The target is the Halobacterial output domain-containing protein from Rhodobacterales.

Target sequence: MRLEPTPEGGFVIDAQDLGPLLGVDAAQVPDLMREGHLTRRFERGEGEDLGRFRLTFRYGTVTVRLVLTADGTVIEQSRILGAVPS

Starting nanobody, numbered sequentially along the chain: QVQLVESGGGMVQPGGSLRLSCAASGFIFSLHTMSWVRRAPGKGPEWVSTIGVFTGRTSYADSVKGRFTISRDNAKNTLYLQMNSLKPEDTALYYCTAELGFIGNRILVQPPYWGQGTQVTVSS

Here is the predicted structure of the unmutated complex.
Amino acid sequence: MRLEPTPEGGFVIDAQDLGPLLGVDAAQVPDLMREGHLTRRFERGEGEDLGRFRLTFRYGTVTVRLVLTADGTVIEQSRILGAVPS
Amino acid sequence: QVQLVESGGGMVQPGGSLRLSCAASGFIFSLHTMSWVRRAPGKGPEWVSTIGVFTGRTSYADSVKGRFTISRDNAKNTLYLQMNSLKPEDTALYYCTAELGFIGNRILVQPPYWGQGTQVTVSS
Repeated sequence: MRLEPTPEGGFVIDAQDLGPLLGVDAAQVPDLMREGHLTRRFERGEGEDLGRFRLTFRYGTVTVRLVLTADGTVIEQSRILGAVPS
Repeated sequence: QVQLVESGGGMVQPGGSLRLSCAASGFIFSLHTMSWVRRAPGKGPEWVSTIGVFTGRTSYADSVKGRFTISRDNAKNTLYLQMNSLKPEDTALYYCTAELGFIGNRILVQPPYWGQGTQVTVSS
């Protein structure tokens, strides 16, 4: 899977791709985000992780993490159920 | 190019009121989710309130619910925070943030824009 980089140094994922990862209907994703029920987090790698990025999406007890290169190529993907340590 | 400039902070006694403003430029204001975040001395950032895109749904931290009101004027590219019944615990540097979360079905994940902050001091 490959995400589109943005000029601001972030990434784009389509709701049709994100919805299945979280177990929600793609059509609901924008509303869930607007209401604050689905959250996202951006992290930039440092040191030996330079040039890597981590995106975290949370909905209910589901956490999805994607590790990407700068061109948006997903190199790791994980799905975690239940409470996630900060 | 992107600018968020907060104003309206100051010193006020407990029980007083202040209205914060955040003037925005360099991006399409109406498409951004806007938030207030505060940082008390010696503490990390604390989310205060969020208003959604356009006319927006609002949400508040429990500590400010019923006392603070977030609003936006998309024609003036300005975010507001009306703070009533202020307490010493509300003393903090208040930041305006802007986040473009999605356009249609395209979900954006990127760092938010941040202003420089405006100081609110509530003391007897």

All structures and binding outcomes here are computed predictions, not measurements.

What does N105L do to the starting design? Asn105, in the nanobody's CDR3, rests against target Ala15 and shares a backbone hydrogen bond with it. The change is predicted to be advantageous. Leucine keeps both contacts and also reaches target Pro30, probably burying more nonpolar surface, while binder Leu100 gains a backbone hydrogen bond to target Arg40. This mutant becomes the parent, the best design so far, on which changes are made.

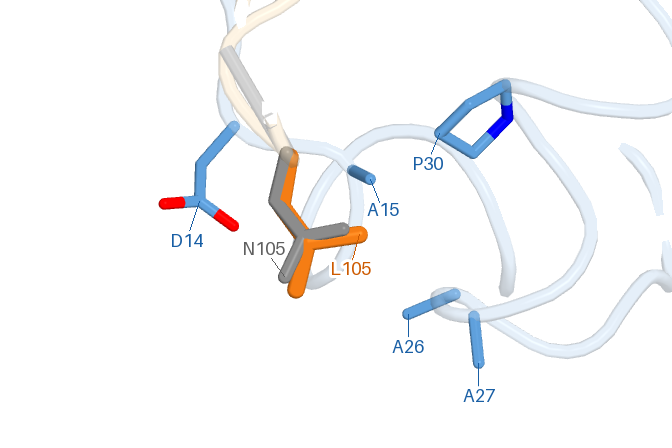
N105L near target Ala15 and Pro30, with the old side chain gray, the new one orange and target residues blue. Dashes in these pictures mark polar contacts in a single prediction; the text goes by what most predictions agree on, which may be fewer bonds.

How does G52R fare? Gly52, in CDR2, has no steady contact with the target. The mutant is a far poorer predicted binder and is set aside. It cannot be placed reliably on the target, perhaps because this parent does not accommodate so long a side chain there.

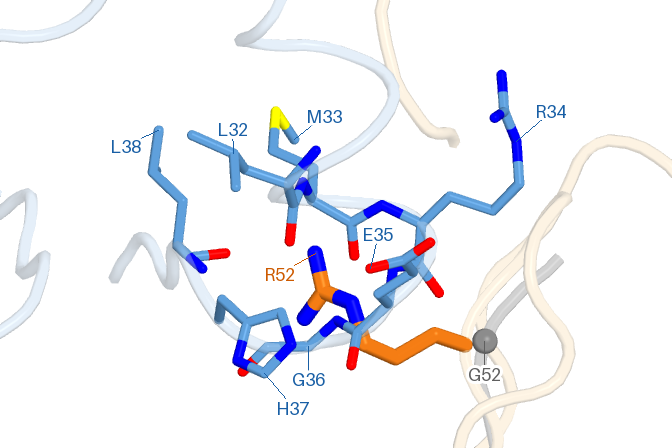
G52R laid onto the parent's pose, near target Met33, Arg34 and Glu35.

What happens with F102L/G104M? In CDR3, Phe102 lies against target Pro30 and Met33, and Gly104 grazes Pro30. Together the changes are predicted to be highly damaging. No dependable complex emerges, and this mutant alone cannot separate their effects.

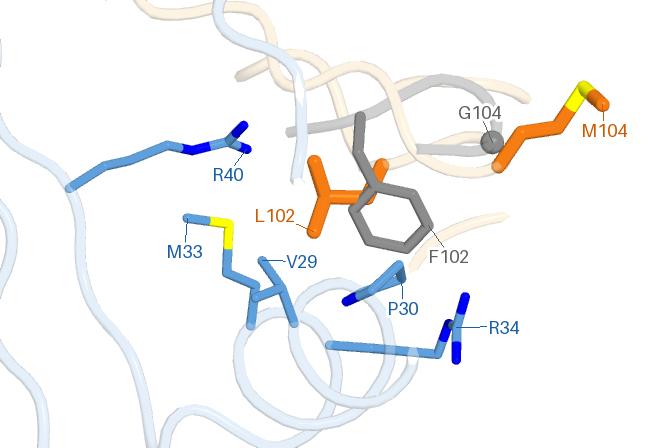
F102L/G104M near target Pro30, Met33 and Arg34.

And F102L by itself? This alters the ring covering target Pro30 and Met33 but leaves binder Gly104 alone. The result is a much poorer predicted binder, again with no well-defined placement. F102L thus suffices to do the harm, possibly because leucine cannot replace a broad aromatic face.

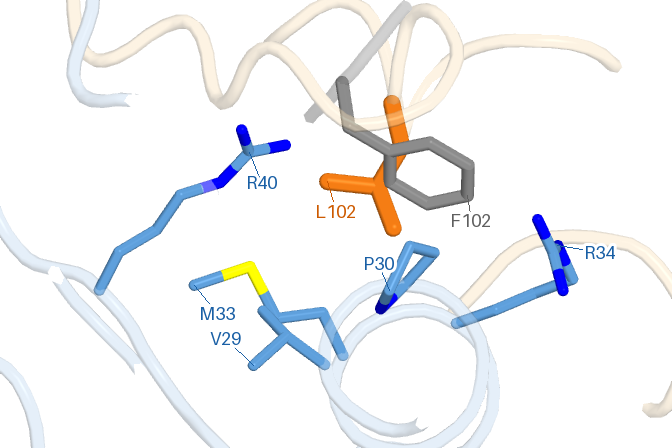
F102L near target Pro30 and Met33.

What is the effect of Q110E? Gln110, in CDR3, hydrogen-bonds to target Thr6 and touches target Glu8. The change is predicted to be damaging. Glutamate keeps the bond and fits against target Thr6, Glu8 and Gly10, but repulsion from the similarly charged Glu8 probably outweighs this.

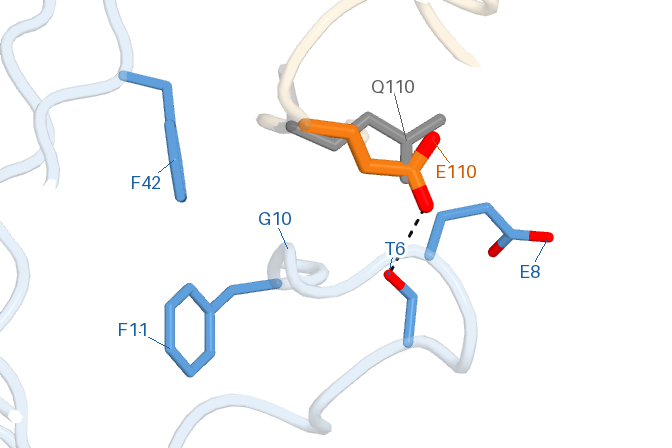
Q110E near target Thr6, Glu8 and Gly10.

What about V109K? Val109, in CDR3, pairs its backbone with target Phe11 and nestles among target Arg40, Phe42, Leu55 and Phe57. Lysine makes a far poorer predicted binder, with no convincing bound arrangement. Burying a positive charge in a largely hydrophobic pocket beside an arginine is likely to be costly.

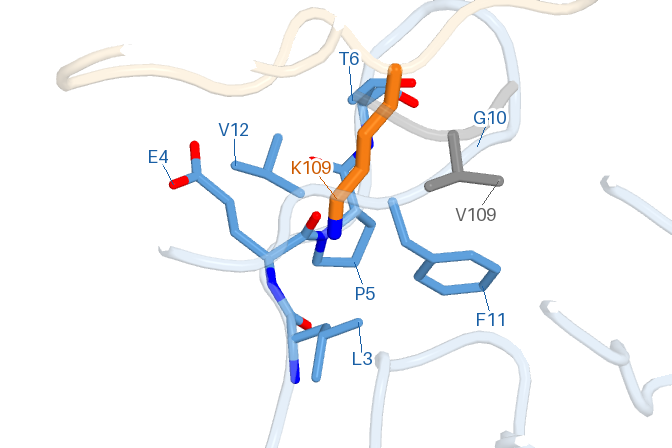
V109K laid onto the parent's pose, near target Gly10, Phe11 and Val12.

How does L108E compare with the parent? Leu108, in CDR3, contributes only a backbone hydrogen bond to target Arg40. This mutant is a poorer predicted binder. Glutamate preserves the bond and meets target Thr6, but it sits near target Glu8, which probably repels it.

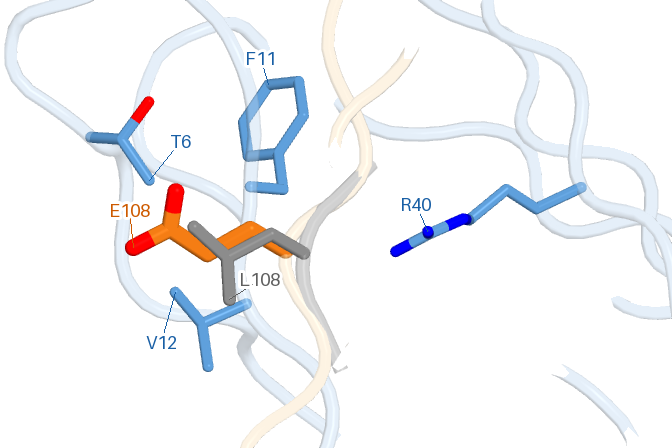
L108E near target Thr6, Val12 and Arg40.

What does L108Y do at the same position? The parent still has Leu108, with its backbone bond to target Arg40. Tyrosine is predicted to be advantageous and joins Leu105 in the new parent. The bond remains, and the ring lies across target Thr6 and Val12, apparently covering surface that leucine leaves unused.

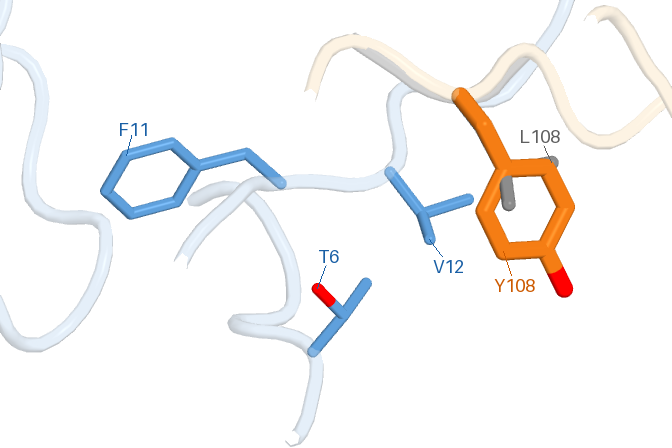
L108Y near target Thr6, Phe11 and Val12.

What follows from F102I? The parent's Phe102 leans on target Pro30 and Met33. Isoleucine is predicted to be severely damaging. It touches the same residues, although binder Arg57 loses a hydrogen bond to the backbone of target Glu35. Taken with F102L, this suggests that the ring's size and shape matter beyond simple hydrophobicity.

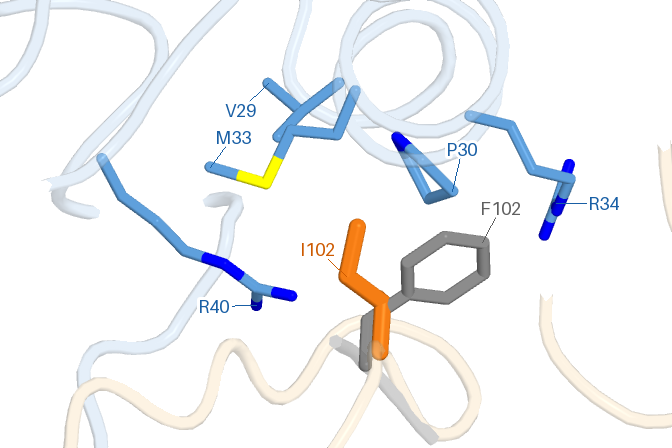
F102I near target Pro30, Met33 and Arg34.

How does the design respond to V53A? Val53, in CDR2, sits against target Arg34. The mutant is a better predicted binder, and Ala53 is carried forward. Alanine makes no steady target contact, so the contacts do not explain the gain; a smaller side chain may let the loop settle more comfortably.

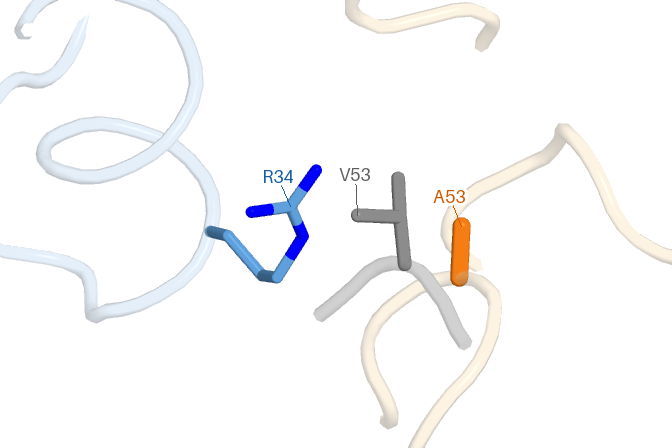
V53A near target Arg34.

What comes of R57T? Arg57, in CDR2, lies alongside target Glu35. The change is predicted to be tolerated, with no clear gain or loss, and the parent keeps arginine. Threonine has no lasting contact with the target, but binder Phe54 now meets target Arg34, which may compensate.

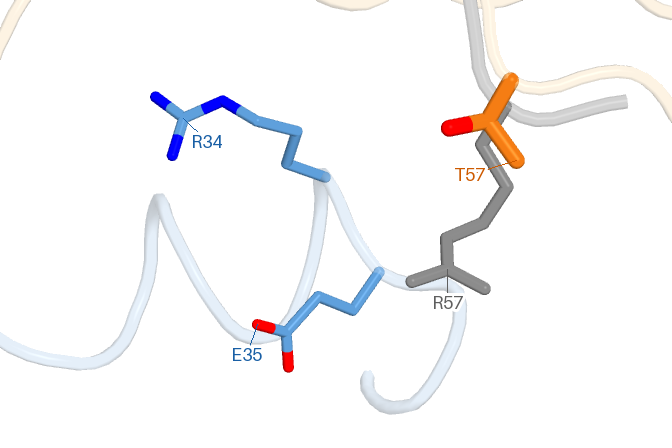
R57T near target Arg34 and Glu35.

Where does Y108F stand? The binder's Tyr108 covers target Thr6 and Val12 and bonds through its backbone to target Arg40. Predicted binding is essentially unchanged, and tyrosine stays. Phenylalanine makes all the same contacts, suggesting that the ring does the work and the hydroxyl adds little.

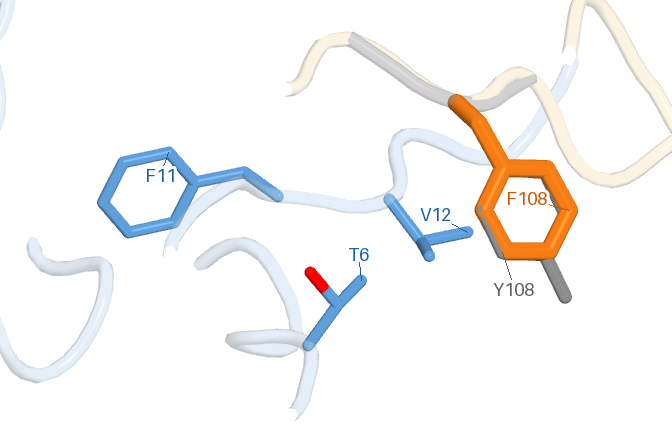
Y108F near target Thr6 and Val12.

What does V109P do? The binder's Val109 occupies the pocket of target Arg40, Phe42, Leu55 and Phe57 while bonding to the backbone of target Phe11. Proline is predicted to be very damaging. No reliable complex forms, plausibly because proline lacks the amide hydrogen used in strand pairing and restricts the backbone's shape.

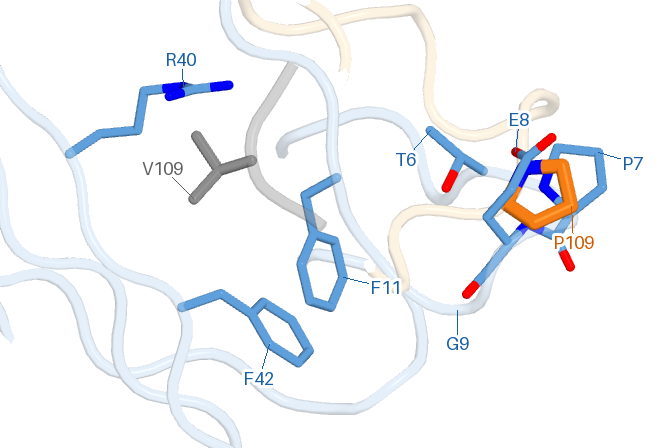
V109P laid onto the parent's pose, near target Phe11, Arg40 and Phe42.

How does G52R/L105N fare? The binder's Gly52 makes no steady contact, while Leu105 touches target Ala15 and Pro30 and bonds to the Ala15 backbone. The double mutant is a better predicted binder and becomes the parent. Arg52 hydrogen-bonds to the backbone of target Met33, and Asn105 keeps the Ala15 contacts but gives up Pro30. Elsewhere, binder Phe54 meets target Arg34 and binder Ile107 leaves target Ala15.

Neither change can take the credit alone. Since G52R is predicted to be highly damaging in the earlier parent, its effect seems to depend on its surroundings. Ala53 might make room for it, but positions 105 and 108 differ too.

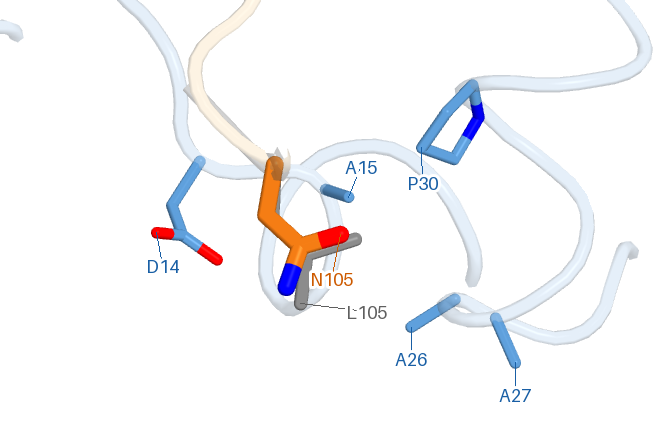
L105N near target Ala15 and Pro30.

What happens with Q110Y/Y113H? In CDR3, Gln110 hydrogen-bonds to target Thr6 and touches target Glu8 and Gly10, while Tyr113 rests on Glu8 and hydrogen-bonds to it. The pair gives a far poorer predicted binder. Tyr110 only brushes target Gly10 and Phe42, and His113 has no steady contact. Binder Thr55 reaches target Arg34, but binder Arg57 loses its bond to the backbone of target Glu35. The lost hydrogen bonds are a likely cause, though neither change is isolated.

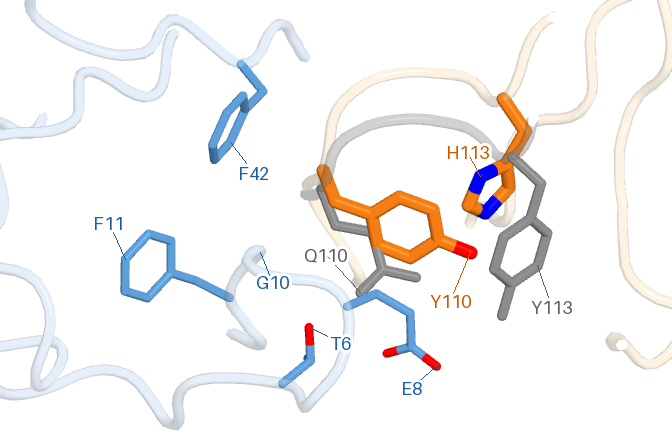
Q110Y/Y113H near target Thr6, Glu8, Gly10 and Phe42.

What is the effect of T55W/P111Y? Thr55, in CDR2, touches target Glu35, and Pro111, in CDR3, sits against target Phe42. The combination is predicted to be strongly damaging. Trp55 meets target Arg34 instead, and Tyr111 stays on Phe42, but binder Gln110 loses its hold on target Thr6, Glu8 and Gly10. Added bulk at either position may shift this part of CDR3.

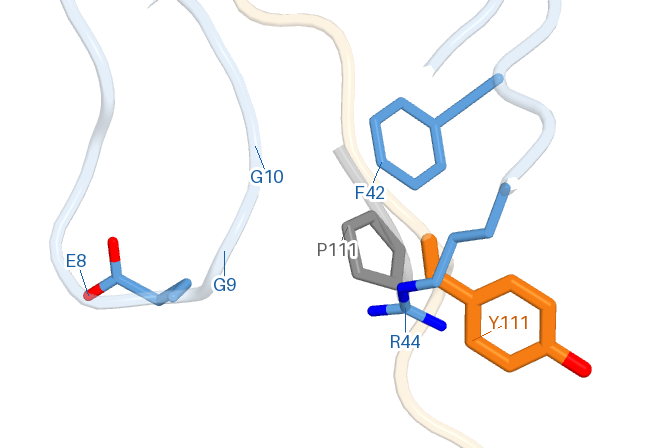
P111Y near target Glu8, Gly10 and Phe42.

What about L100F/G101R? In CDR3, Leu100 bonds through its backbone to target Arg40, and Gly101 lightly contacts target Met33 and Arg40. This is a much poorer predicted binder. Phe100 keeps the bond, but Arg101 presses a positive charge against Arg40. Binder Arg52 also loses its bond to target Met33, and binder Gln110 leaves target Gly10. Repulsion and crowding are plausible causes, though Phe100 may contribute.

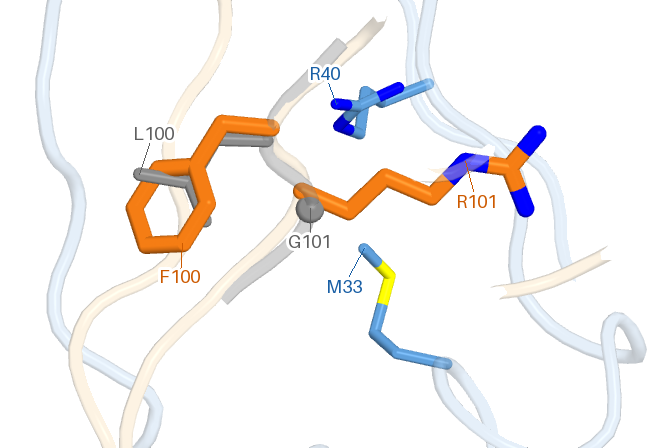
L100F/G101R near target Met33 and Arg40.

Which design is best overall? It carries G52R/V53A/L108Y, with position 105 back to asparagine, and is a far better predicted binder than the start.

Final sequence: QVQLVESGGGMVQPGGSLRLSCAASGFIFSLHTMSWVRRAPGKGPEWVSTIRAFTGRTSYADSVKGRFTISRDNAKNTLYLQMNSLKPEDTALYYCTAELGFIGNRIYVQPPYWGQGTQVTVSS

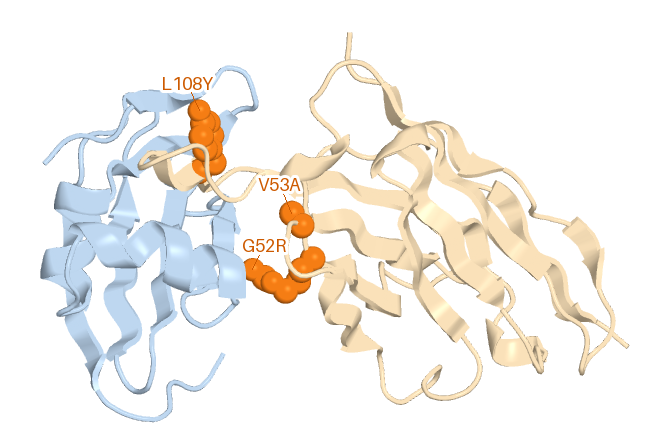
The final complex, with the target pale blue, the binder pale orange and side chains that differ from the start as orange spheres.

What does this target want from a binder? The predictions favor a CDR3 whose backbone at positions 105, 107 and 109 pairs with target Ala15, Ile13 and Phe11. Nonpolar side chains support it: compact Val109 in the pocket by target Phe42, Leu55 and Phe57, an aromatic ring at 108 over target Thr6 and Val12, and Phe102 on target Pro30 and Met33. Asparagine or leucine can serve at 105, depending on context. Binder Ile107 adds hydrophobic contacts, and binder Glu99 and Arg106 form salt bridges with target Arg40 and Glu4, respectively, though none of the three is varied here.

Around this core, the predictions favor Gln110 and Tyr113 hydrogen-bonding to target Thr6 and Glu8, and a small residue at 53. Arg52 is favored only in the design that also has Ala53, Asn105 and Tyr108, while Arg57 is replaceable. They disfavor glutamate at 108 or 110 near target Glu8, lysine or proline at 109, and leucine or isoleucine at 102. Less certainly, because the changes come in pairs, they also argue against bulky rings at 55, 110 and 111 and a positive charge at 101 beside target Arg40.